# Mutating a minibinder against bacterial thymidine kinase

The target is a bacterial thymidine kinase.

Target sequence: MAKIHFKYGAMNSGKSDTLIKTAFNYEERGLKVIVVKPKIDTKGDDLIVARGGHKRSANILADQTTNLETEILKTKNAAVVLVDEAQFLTRDQISQLFRIAKQHGISVICYGLRADFRTELFPGSERLFEVADNIEKLPTMCFCGSQAEFNTRKVNGKYVFEGDQVAIDGKDKVEYDSLCGRCYIREGGTV

Starting minibinder: AIFMFRGPNVNIDVYELPRRDGSYRYMIIVEYRDKRDGRWKVRVYKPRNERAMLRQLRRALREA

Folding the sequences together gives this model.
Amino acid sequence: MAKIHFKYGAMNSGKSDTLIKTAFNYEERGLKVIVVKPKIDTKGDDLIVARGGHKRSANILADQTTNLETEILKTKNAAVVLVDEAQFLTRDQISQLFRIAKQHGISVICYGLRADFRTELFPGSERLFEVADNIEKLPTMCFCGSQAEFNTRKVNGKYVFEGDQVAIDGKDKVEYDSLCGRCYIREGGTV
Amino acid sequence: AIFMFRGPNVNIDVYELPRRDGSYRYMIIVEYRDKRDGRWKVRVYKPRNERAMLRQLRRALREA
């Protein structure tokens, strides 16, 4: 029976690398892979780049109105759907992926974050925690050596704990990092 | 999250999520380190109401 999986981790947990390796393993066996990536800004970039330099283009670049069920089913005999940055999909789009697994028998593996820098669940992640058959936390490390548990945002080198869940404006230098609970609170985070 | 617990081998988060009808649903996410393989695992609970949520949270804290 096909399943929908959620593999989540912090920013430095190797999610994109895992996605690319999984795609390669399926294709080595002659199996078709569909890669979905959400469109986060107006430029749209279909490229998934792992920290090790491996790259892969997405087959579907999804905005909030994209019907994933329709788009995925255009491909005959897909063995698996891999979703990058699944936290950014809408709740309804996750339900569409659930139907792809349960009604159409195509396995779905979603990669993404659990919560934003304010410790609130992303909409896609919330729905995945509700419906996924298997949920796995990918390991990651804080710079202090402890297990990282909080996603953080830096604007112009300073940690911030307020603002929009998705940063689309390129005016400021925005960086993302992951901290253990101790470092998160020390830098000014609240729970 | 309306509650957060952080231990060396377990993390517990409780979420209160609004429904369309103005009521709330709950979700408890327990991340724990499996001592057999050293990997982090996760369990998700969806209690129907506050009483069930507190009962499950208390149970999770005892096992932490």
């Amino acid at each position: 029976m096909a399943k929908i999986h959620f593999k989540y981790g912090a920013m430095n947990s190797g999610k994109s690398d895992t996605l690319i390796k999984t795609a390669f393993n399926y294709e080595e066996r002659g199996l078709k892979v569909i890669v979905v990536k959400p469109k986060i800004d107006t430029k749209g970039d279909d490229l998934i780049v792992a920290r090790g330099g491996h790259k892969r283009s997405a087959n579907i670049l999804a905005d909030q109105t994209t019907n994933l069920e329709t788009e995925i089913l255009k491909t005959k005999n897909a063995a698996v759907v891999l979703v990058d940055e699944a936290q950014f999909l809408t709740r309804d789009q996750i339900s569409q992926l659930f139907r792809i697994a349960k009604q159409h028998g195509i396995s779905v593996i979603c990669y993404g974050l659990r919560a934003d820098f304010r410790t609130e669940l992303f909409p896609g992640s919330e729905r995945l925690f509700e419906v996924a058959d298997n949920i796995e936390k990918l390991p990651t490390m804080c710079f202090c050596g402890s297990q990282a548990e909080f996603n953080t945002r830096k604007v112009n080198g300073k940690y911030v704990f307020e603002g929009d869940q998705v940063a689309i404006d390129g005016k400021d230098k925005v960086e993302y990092d992951s901290l253990c609970g101790r470092c998160y609170i020390r830098e000014g985070g609240t729970v | 999250a309306i509650f957060m617990f952080r231990g060396p081998n377990v993390n517990i988060d409780v979420y209160e999520l609004p429904r369309r009808d103005g009521s709330y649903r709950y979700m408890i996410i327990v991340e724990y380190r499996d001592k057999r393989d050293g990997r982090w695992k996760v369990r998700v609970y969806k209690p129907r109401n506050e009483r069930a949520m507190l009962r499950q949270l208390r149970r999770a804290l005892r096992e932490a």

All structures and binding effects described here are computed, so however plausible they look, they are predictions and not measurements.

## The second strand and the target's L121

Swap in Y15W and L17R, and the model gives a stronger binder than the starting design. Both positions lie on the binder's second strand. Y15 packs against the target's L121; tryptophan keeps that contact and adds a hydrogen bond to the backbone of the target's T119. L17 rests against the target's E126, whereas arginine forms a salt bridge with it, a more natural partnership for a carboxylate.

The pose also shifts. The binder gains hydrogen bonds to the target's N151 and packing on Y176, while giving up a salt bridge to E149 and packing on F150 and V191. With so much changing, neither mutation can take the credit alone. This mutant becomes the baseline.

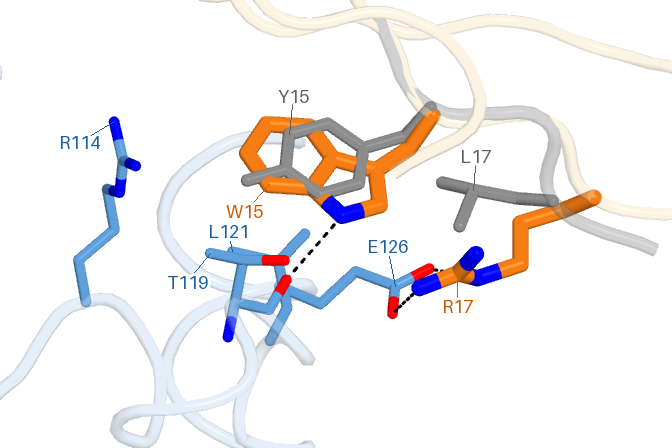
Y15W and L17R near the target's R114, T119, L121 and E126, with the old binder laid onto the new pose, old side chains in gray, new ones in orange and target residues in blue. Dashes in these pictures mark polar contacts in a single prediction; the text follows the consensus of the predictions, so the two can differ.

On this prediction, F5S with W15E would make binding far weaker. The model finds no reliable placement for the mutant, so there are no new contacts to inspect. In the baseline, F5 on the first strand touches the target's Q165, and W15 covers L121. Both aromatic rings are now gone, and glutamate is a poor partner for a leucine, which may explain part of the loss. The baseline stays.

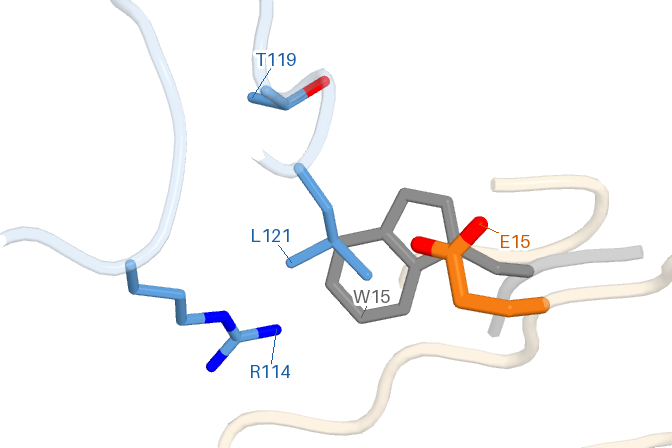
W15E beside the target's R114, T119 and L121.

## The central strands and the target's polar side chains

N11Y with M27F is likely a setback for binding. N11, on the second strand, hydrogen-bonds to the target's N151, but tyrosine finds no lasting partner, and the bond from the binder's G7 backbone to N151 also disappears. On the third strand, M27 lies against the target's F129, while phenylalanine packs on L121 and E126 instead. A rigid ring may fit this spot less well than flexible methionine, though the lost hydrogen bonds could matter as much. Neither mutation is kept.

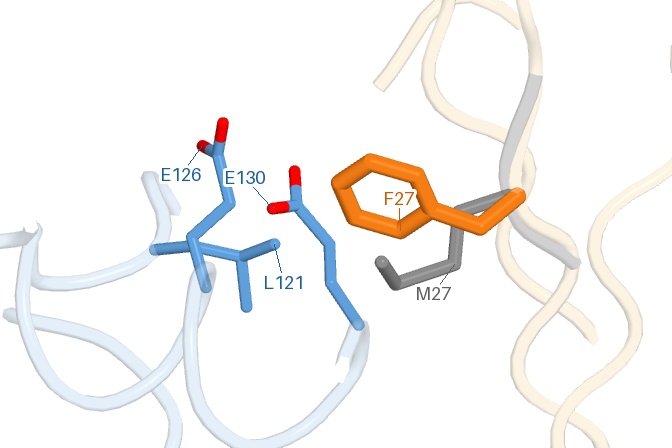
M27F with the target's L121, E126 and E130, the old binder laid onto the new pose.

Next come G7D and E31D. Predicted verdict: a large loss, with no convincing bound arrangement. In the baseline, E31 on the third strand hydrogen-bonds to the target's Y8, forms salt bridges with R114 and K137, and packs on Y8 and K137. Aspartate has the same charge but is one carbon shorter, and may not reach all these partners. Replacing G7 could also strain the binder loop that bonds to N151, since glycine allows backbone angles that other residues resist. The baseline is unchanged.

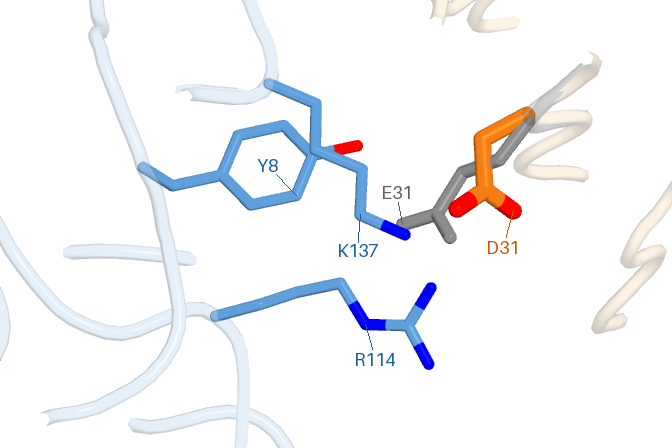
E31D with the target's Y8, R114 and K137, the mutant laid onto the earlier design's pose.

As long as F3I and R25Y are both included, the binder is expected to fall far short of the baseline. Position 3, on the first strand, has no stable contact with the target before or after. R25, on the third strand, sits near the target's like-charged R91 but forms salt bridges with E126 and E130. Tyrosine offers only a hydrogen bond to E130, and the binder's G7 again loses N151. Positive charge facing these glutamates seems to outweigh any repulsion from R91, although F3I might also disturb the binder's fold. Both mutations are dropped.

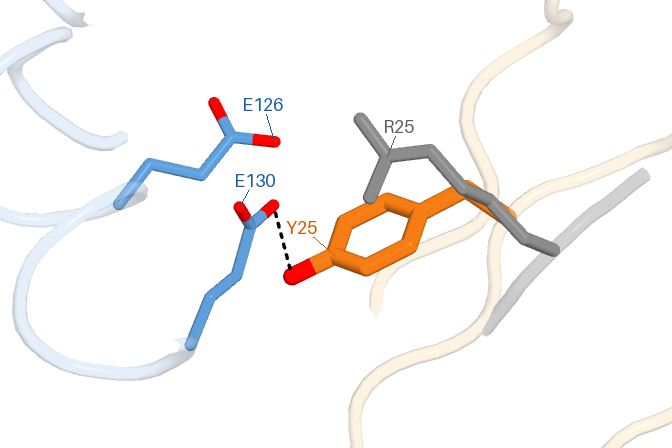
R25Y with the target's E126 and E130, the old binder laid onto the new pose.

## Around the target's R114 and T119

Swap in M4R and W15Y, and the binder ends up stronger in the prediction. On the first strand, M4 packs on the target's T119 and I168, and arginine retains only T119. Position 15 returns to tyrosine, which still covers L121 but trades the hydrogen bond to the T119 backbone for one to the target's R114. The binder's I29 now packs on R114 and L121 too, so the smaller ring may let this area fit more closely.

This mutant is the new baseline. Because M4R accompanies the reversal, it does not prove that tyrosine beats tryptophan.

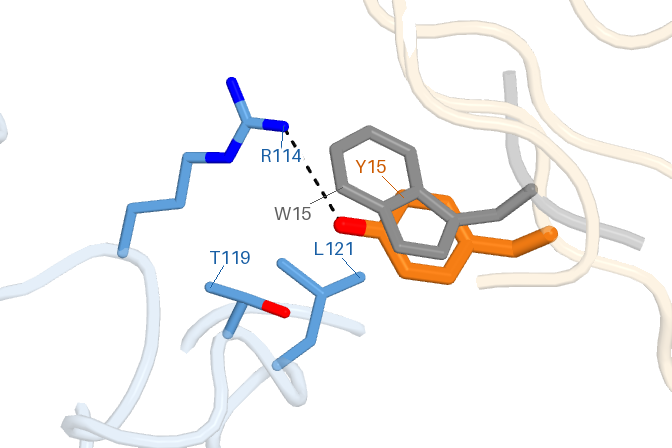
W15Y among the target's R114, T119 and L121.

On this prediction, F5L with E31K would weaken binding greatly, and the model cannot settle on a complex. F5 has no persistent target contact in the current baseline, so suspicion falls on position 31. Lysine puts a positive charge where glutamate pairs with the target's R114 and K137, presumably turning attraction into repulsion. The baseline stands.

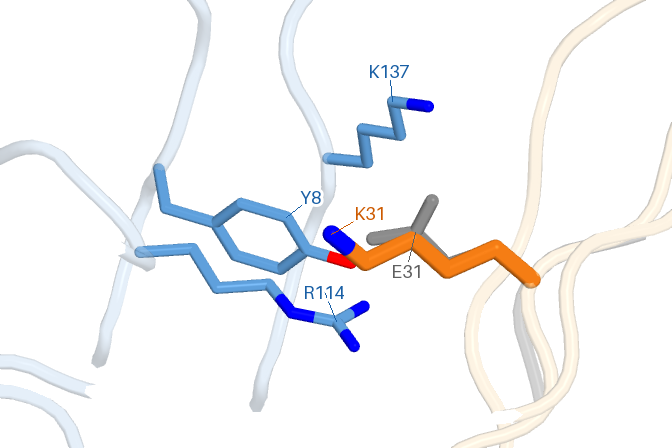
E31K with the target's Y8, R114 and K137, the mutant laid onto the earlier design's pose.

D13E with R33I is likely a step back in affinity. On the second strand, D13 forms a salt bridge with the target's R114, and glutamate preserves it. R33, on the third strand, hydrogen-bonds to the backbone of the target's E149 and packs on E149 and F150. Isoleucine is shorter, has no side-chain donor and keeps none of this.

The pose shifts, and the binder's G7, P8 and N11 all lose hydrogen bonds to N151. A new bond from R4 to the T119 backbone and packing of M27 on E130 apparently do not compensate. The mutant is set aside.

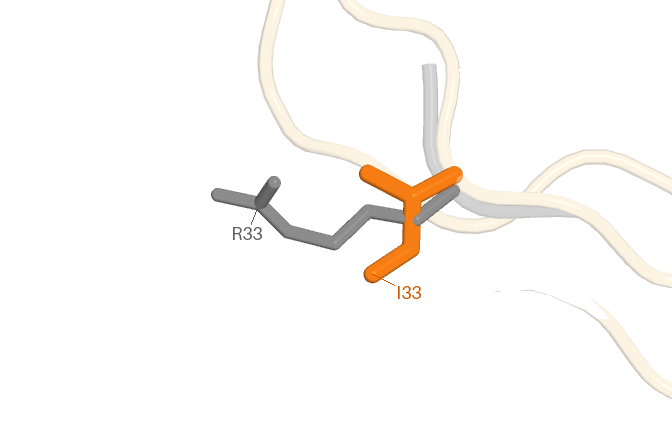
R33I, with the old binder laid onto the new pose and no target residue close enough to be drawn.

## The target's E126 and F129 and the binder's third strand

R17F and Q56L are modelled together. Verdict: a loss in predicted binding. R17's salt bridge to the target's E126 gives way to simple packing by phenylalanine, although the binder's R25 picks up a bridge to that glutamate. Position 56, in the binder's helix, has no regular contact with the target in either form. Together with the earlier move away from leucine, this suggests that position 17 is better positive than hydrophobic. The baseline keeps R17 and Q56.

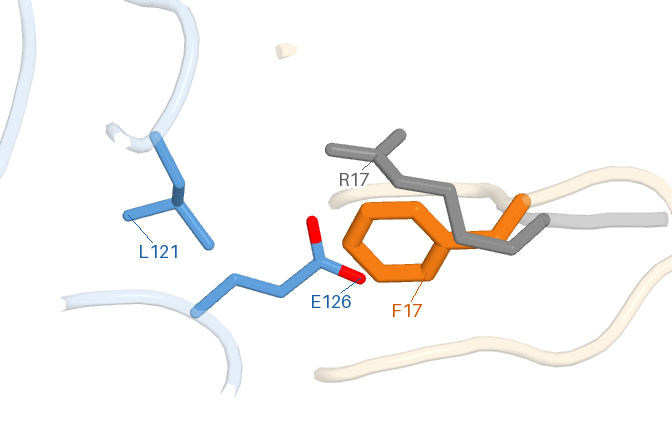
R17F beside the target's L121 and E126.

With I29R and E31G included, the binder is predicted to underperform the baseline badly, and no dependable pose emerges. In the baseline, I29 on the third strand nestles against the target's R114, L121 and F129. Arginine would bring charge into this largely hydrophobic patch, beside another arginine, while glycine removes the whole side-chain network of E31. Either could be enough, and neither is carried forward.

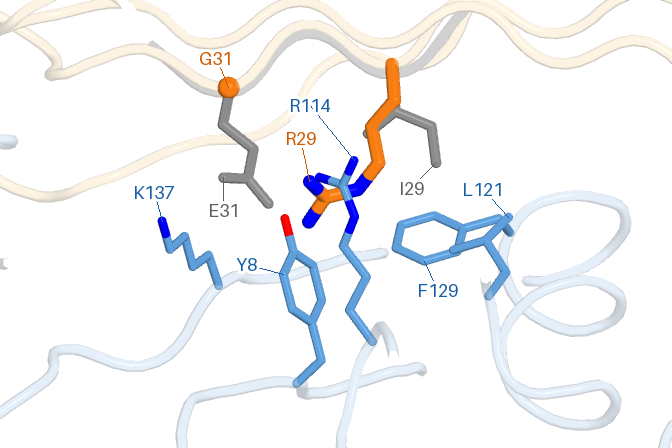
E31G and I29R with the target's Y8, R114, L121, F129 and K137, the mutant laid onto the earlier design's pose.

Swap in M27F and E31M, and the computed result is a much weaker binder, again without a trustworthy complex. Methionine has roughly the reach of glutamate but cannot form its salt bridges to the target's R114 and K137. M27F, which alters the residue lying on the target's F129, cost less and still allowed a pose when paired with N11Y. That points toward E31M as the larger problem. The baseline remains.

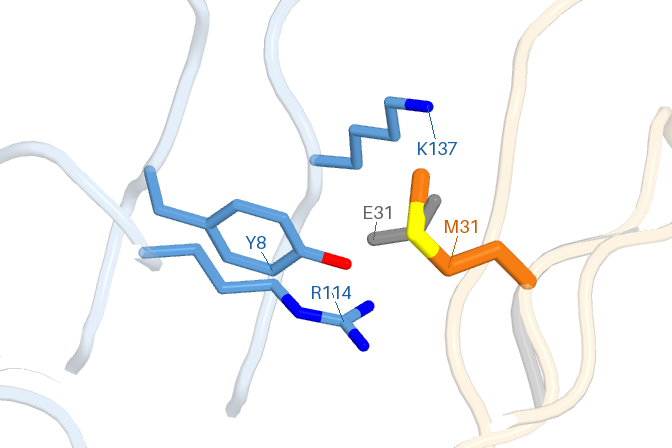
E31M with the target's Y8, R114 and K137, the mutant laid onto the earlier design's pose.

On this prediction, R6Q with I29V would make binding weaker. On the first strand, glutamine removes a positive charge near the target's R114, packs on Y176 and bonds through its backbone to R153. The binder's R25 also gains a salt bridge to E126. All this looks helpful, but valine, one carbon smaller than I29, keeps R114 and F129 while losing the target's L121. That gap is a plausible cause of the decline, and the pair is not adopted.

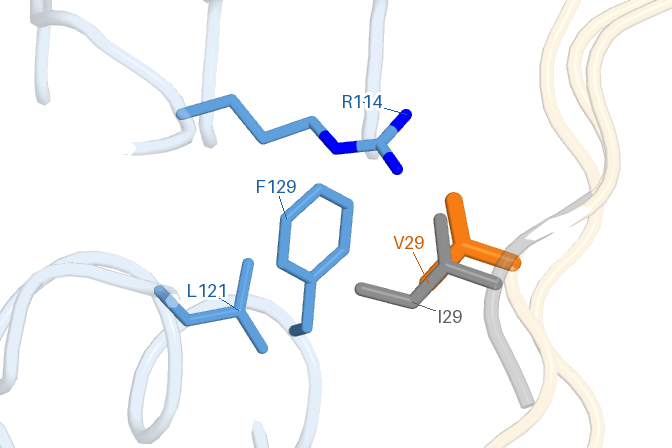
I29V against the target's R114, L121 and F129.

## The binder loop beside the target's E130

E16R with K46Q is likely an improvement in binding. Position 16, on the second strand, makes no sustained target contact as either residue. K46, in a loop, hydrogen-bonds to the backbone of the target's E130; glutamine keeps that bond and also packs against E130. A neutral amide may simply fit better here, though E16R could act through overall charge or the binder's fold. Both mutations enter the baseline.

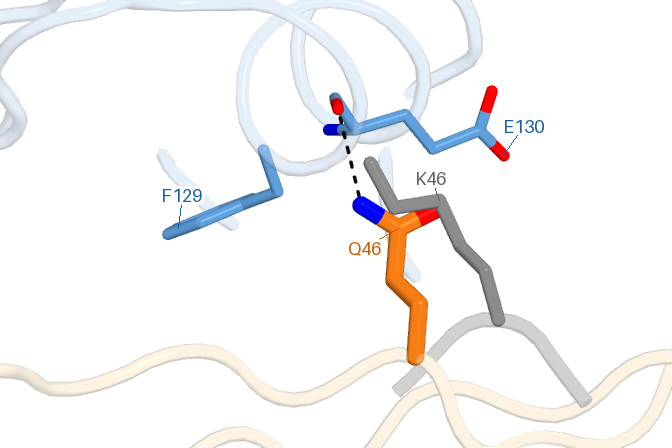
K46Q near the target's F129 and E130.

Now take Q46R and A60V. Computed verdict: a loss. Arginine makes the same backbone hydrogen bond and packing contact with the target's E130 as glutamine does, and position 60 in the binder's helix has no steady hold on the target either way. The contacts do not explain this result. The baseline retains Q46 and A60.

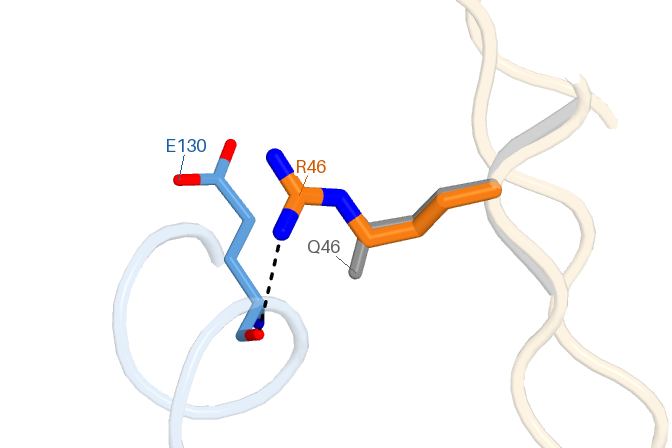
Q46R at the target's E130, with the old binder laid onto the new pose.

As long as D13M and Q46D are included, the binder is expected to trail the baseline by a wide margin. Methionine merely packs on the target's R114, where D13 forms a salt bridge, and the binder's Y15 and I29 lose their contacts with R114 as well. At position 46, aspartate loses hold of the target's E130, probably because it is short, shares its charge and cannot donate a side-chain hydrogen bond. New packing of the binder's M27 on E130 seems small recompense. Neither mutation is kept.

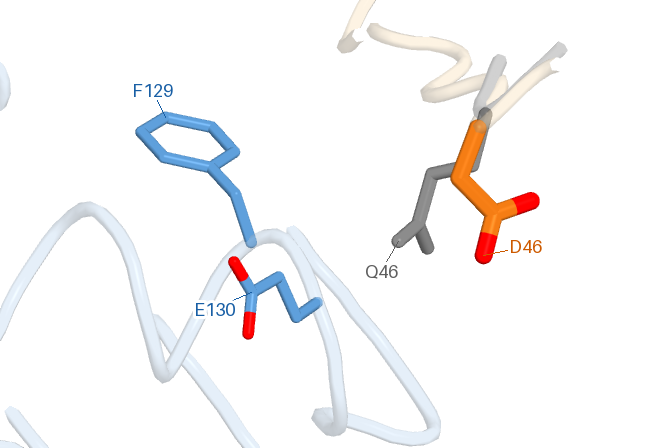
Q46D near the target's F129 and E130.

## What the target favors

The best design is the baseline reached with E16R and K46Q. It differs from the start by M4R, E16R, L17R and K46Q, and is predicted to bind far better, with a confidently modelled interface.

Final minibinder: AIFRFRGPNVNIDVYRRPRRDGSYRYMIIVEYRDKRDGRWKVRVYQPRNERAMLRQLRRALREA

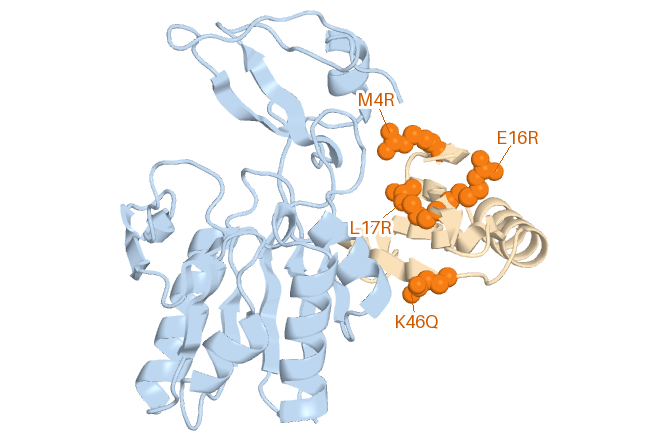
The whole final complex, with the target pale blue, the binder pale orange and side chains that differ from the start as orange spheres.

The predictions favor acidic side chains facing the target's R114 and K137. The binder's E31 serves both and hydrogen-bonds to the target's Y8. Every mutant that shortens, neutralizes or reverses it loses a reliable pose, although each carries a second mutation. The binder's D13 adds another salt bridge to R114. Across from the target's E126 and E130, the preference flips to positive charge, supplied by the binder's R17 and R25.

Between these charged regions, the models favor close hydrophobic packing. The binder's Y15 and I29 cover the target's L121, with Y15 also bonding to R114. The binder's M27, I29 and V44 meet the target's F129, and V42 lies on Y8 and I135. At the edges, the binder's R4 hydrogen-bonds to the target's T119, and Q46 to the E130 backbone.

Since the mutations come in pairs, the warnings are inferences. In the binder, the predictions argue against replacing E31, removing the charge at 13, 17 or 25, placing an acid at 15 or 46, putting phenylalanine at 27, and shrinking or charging I29.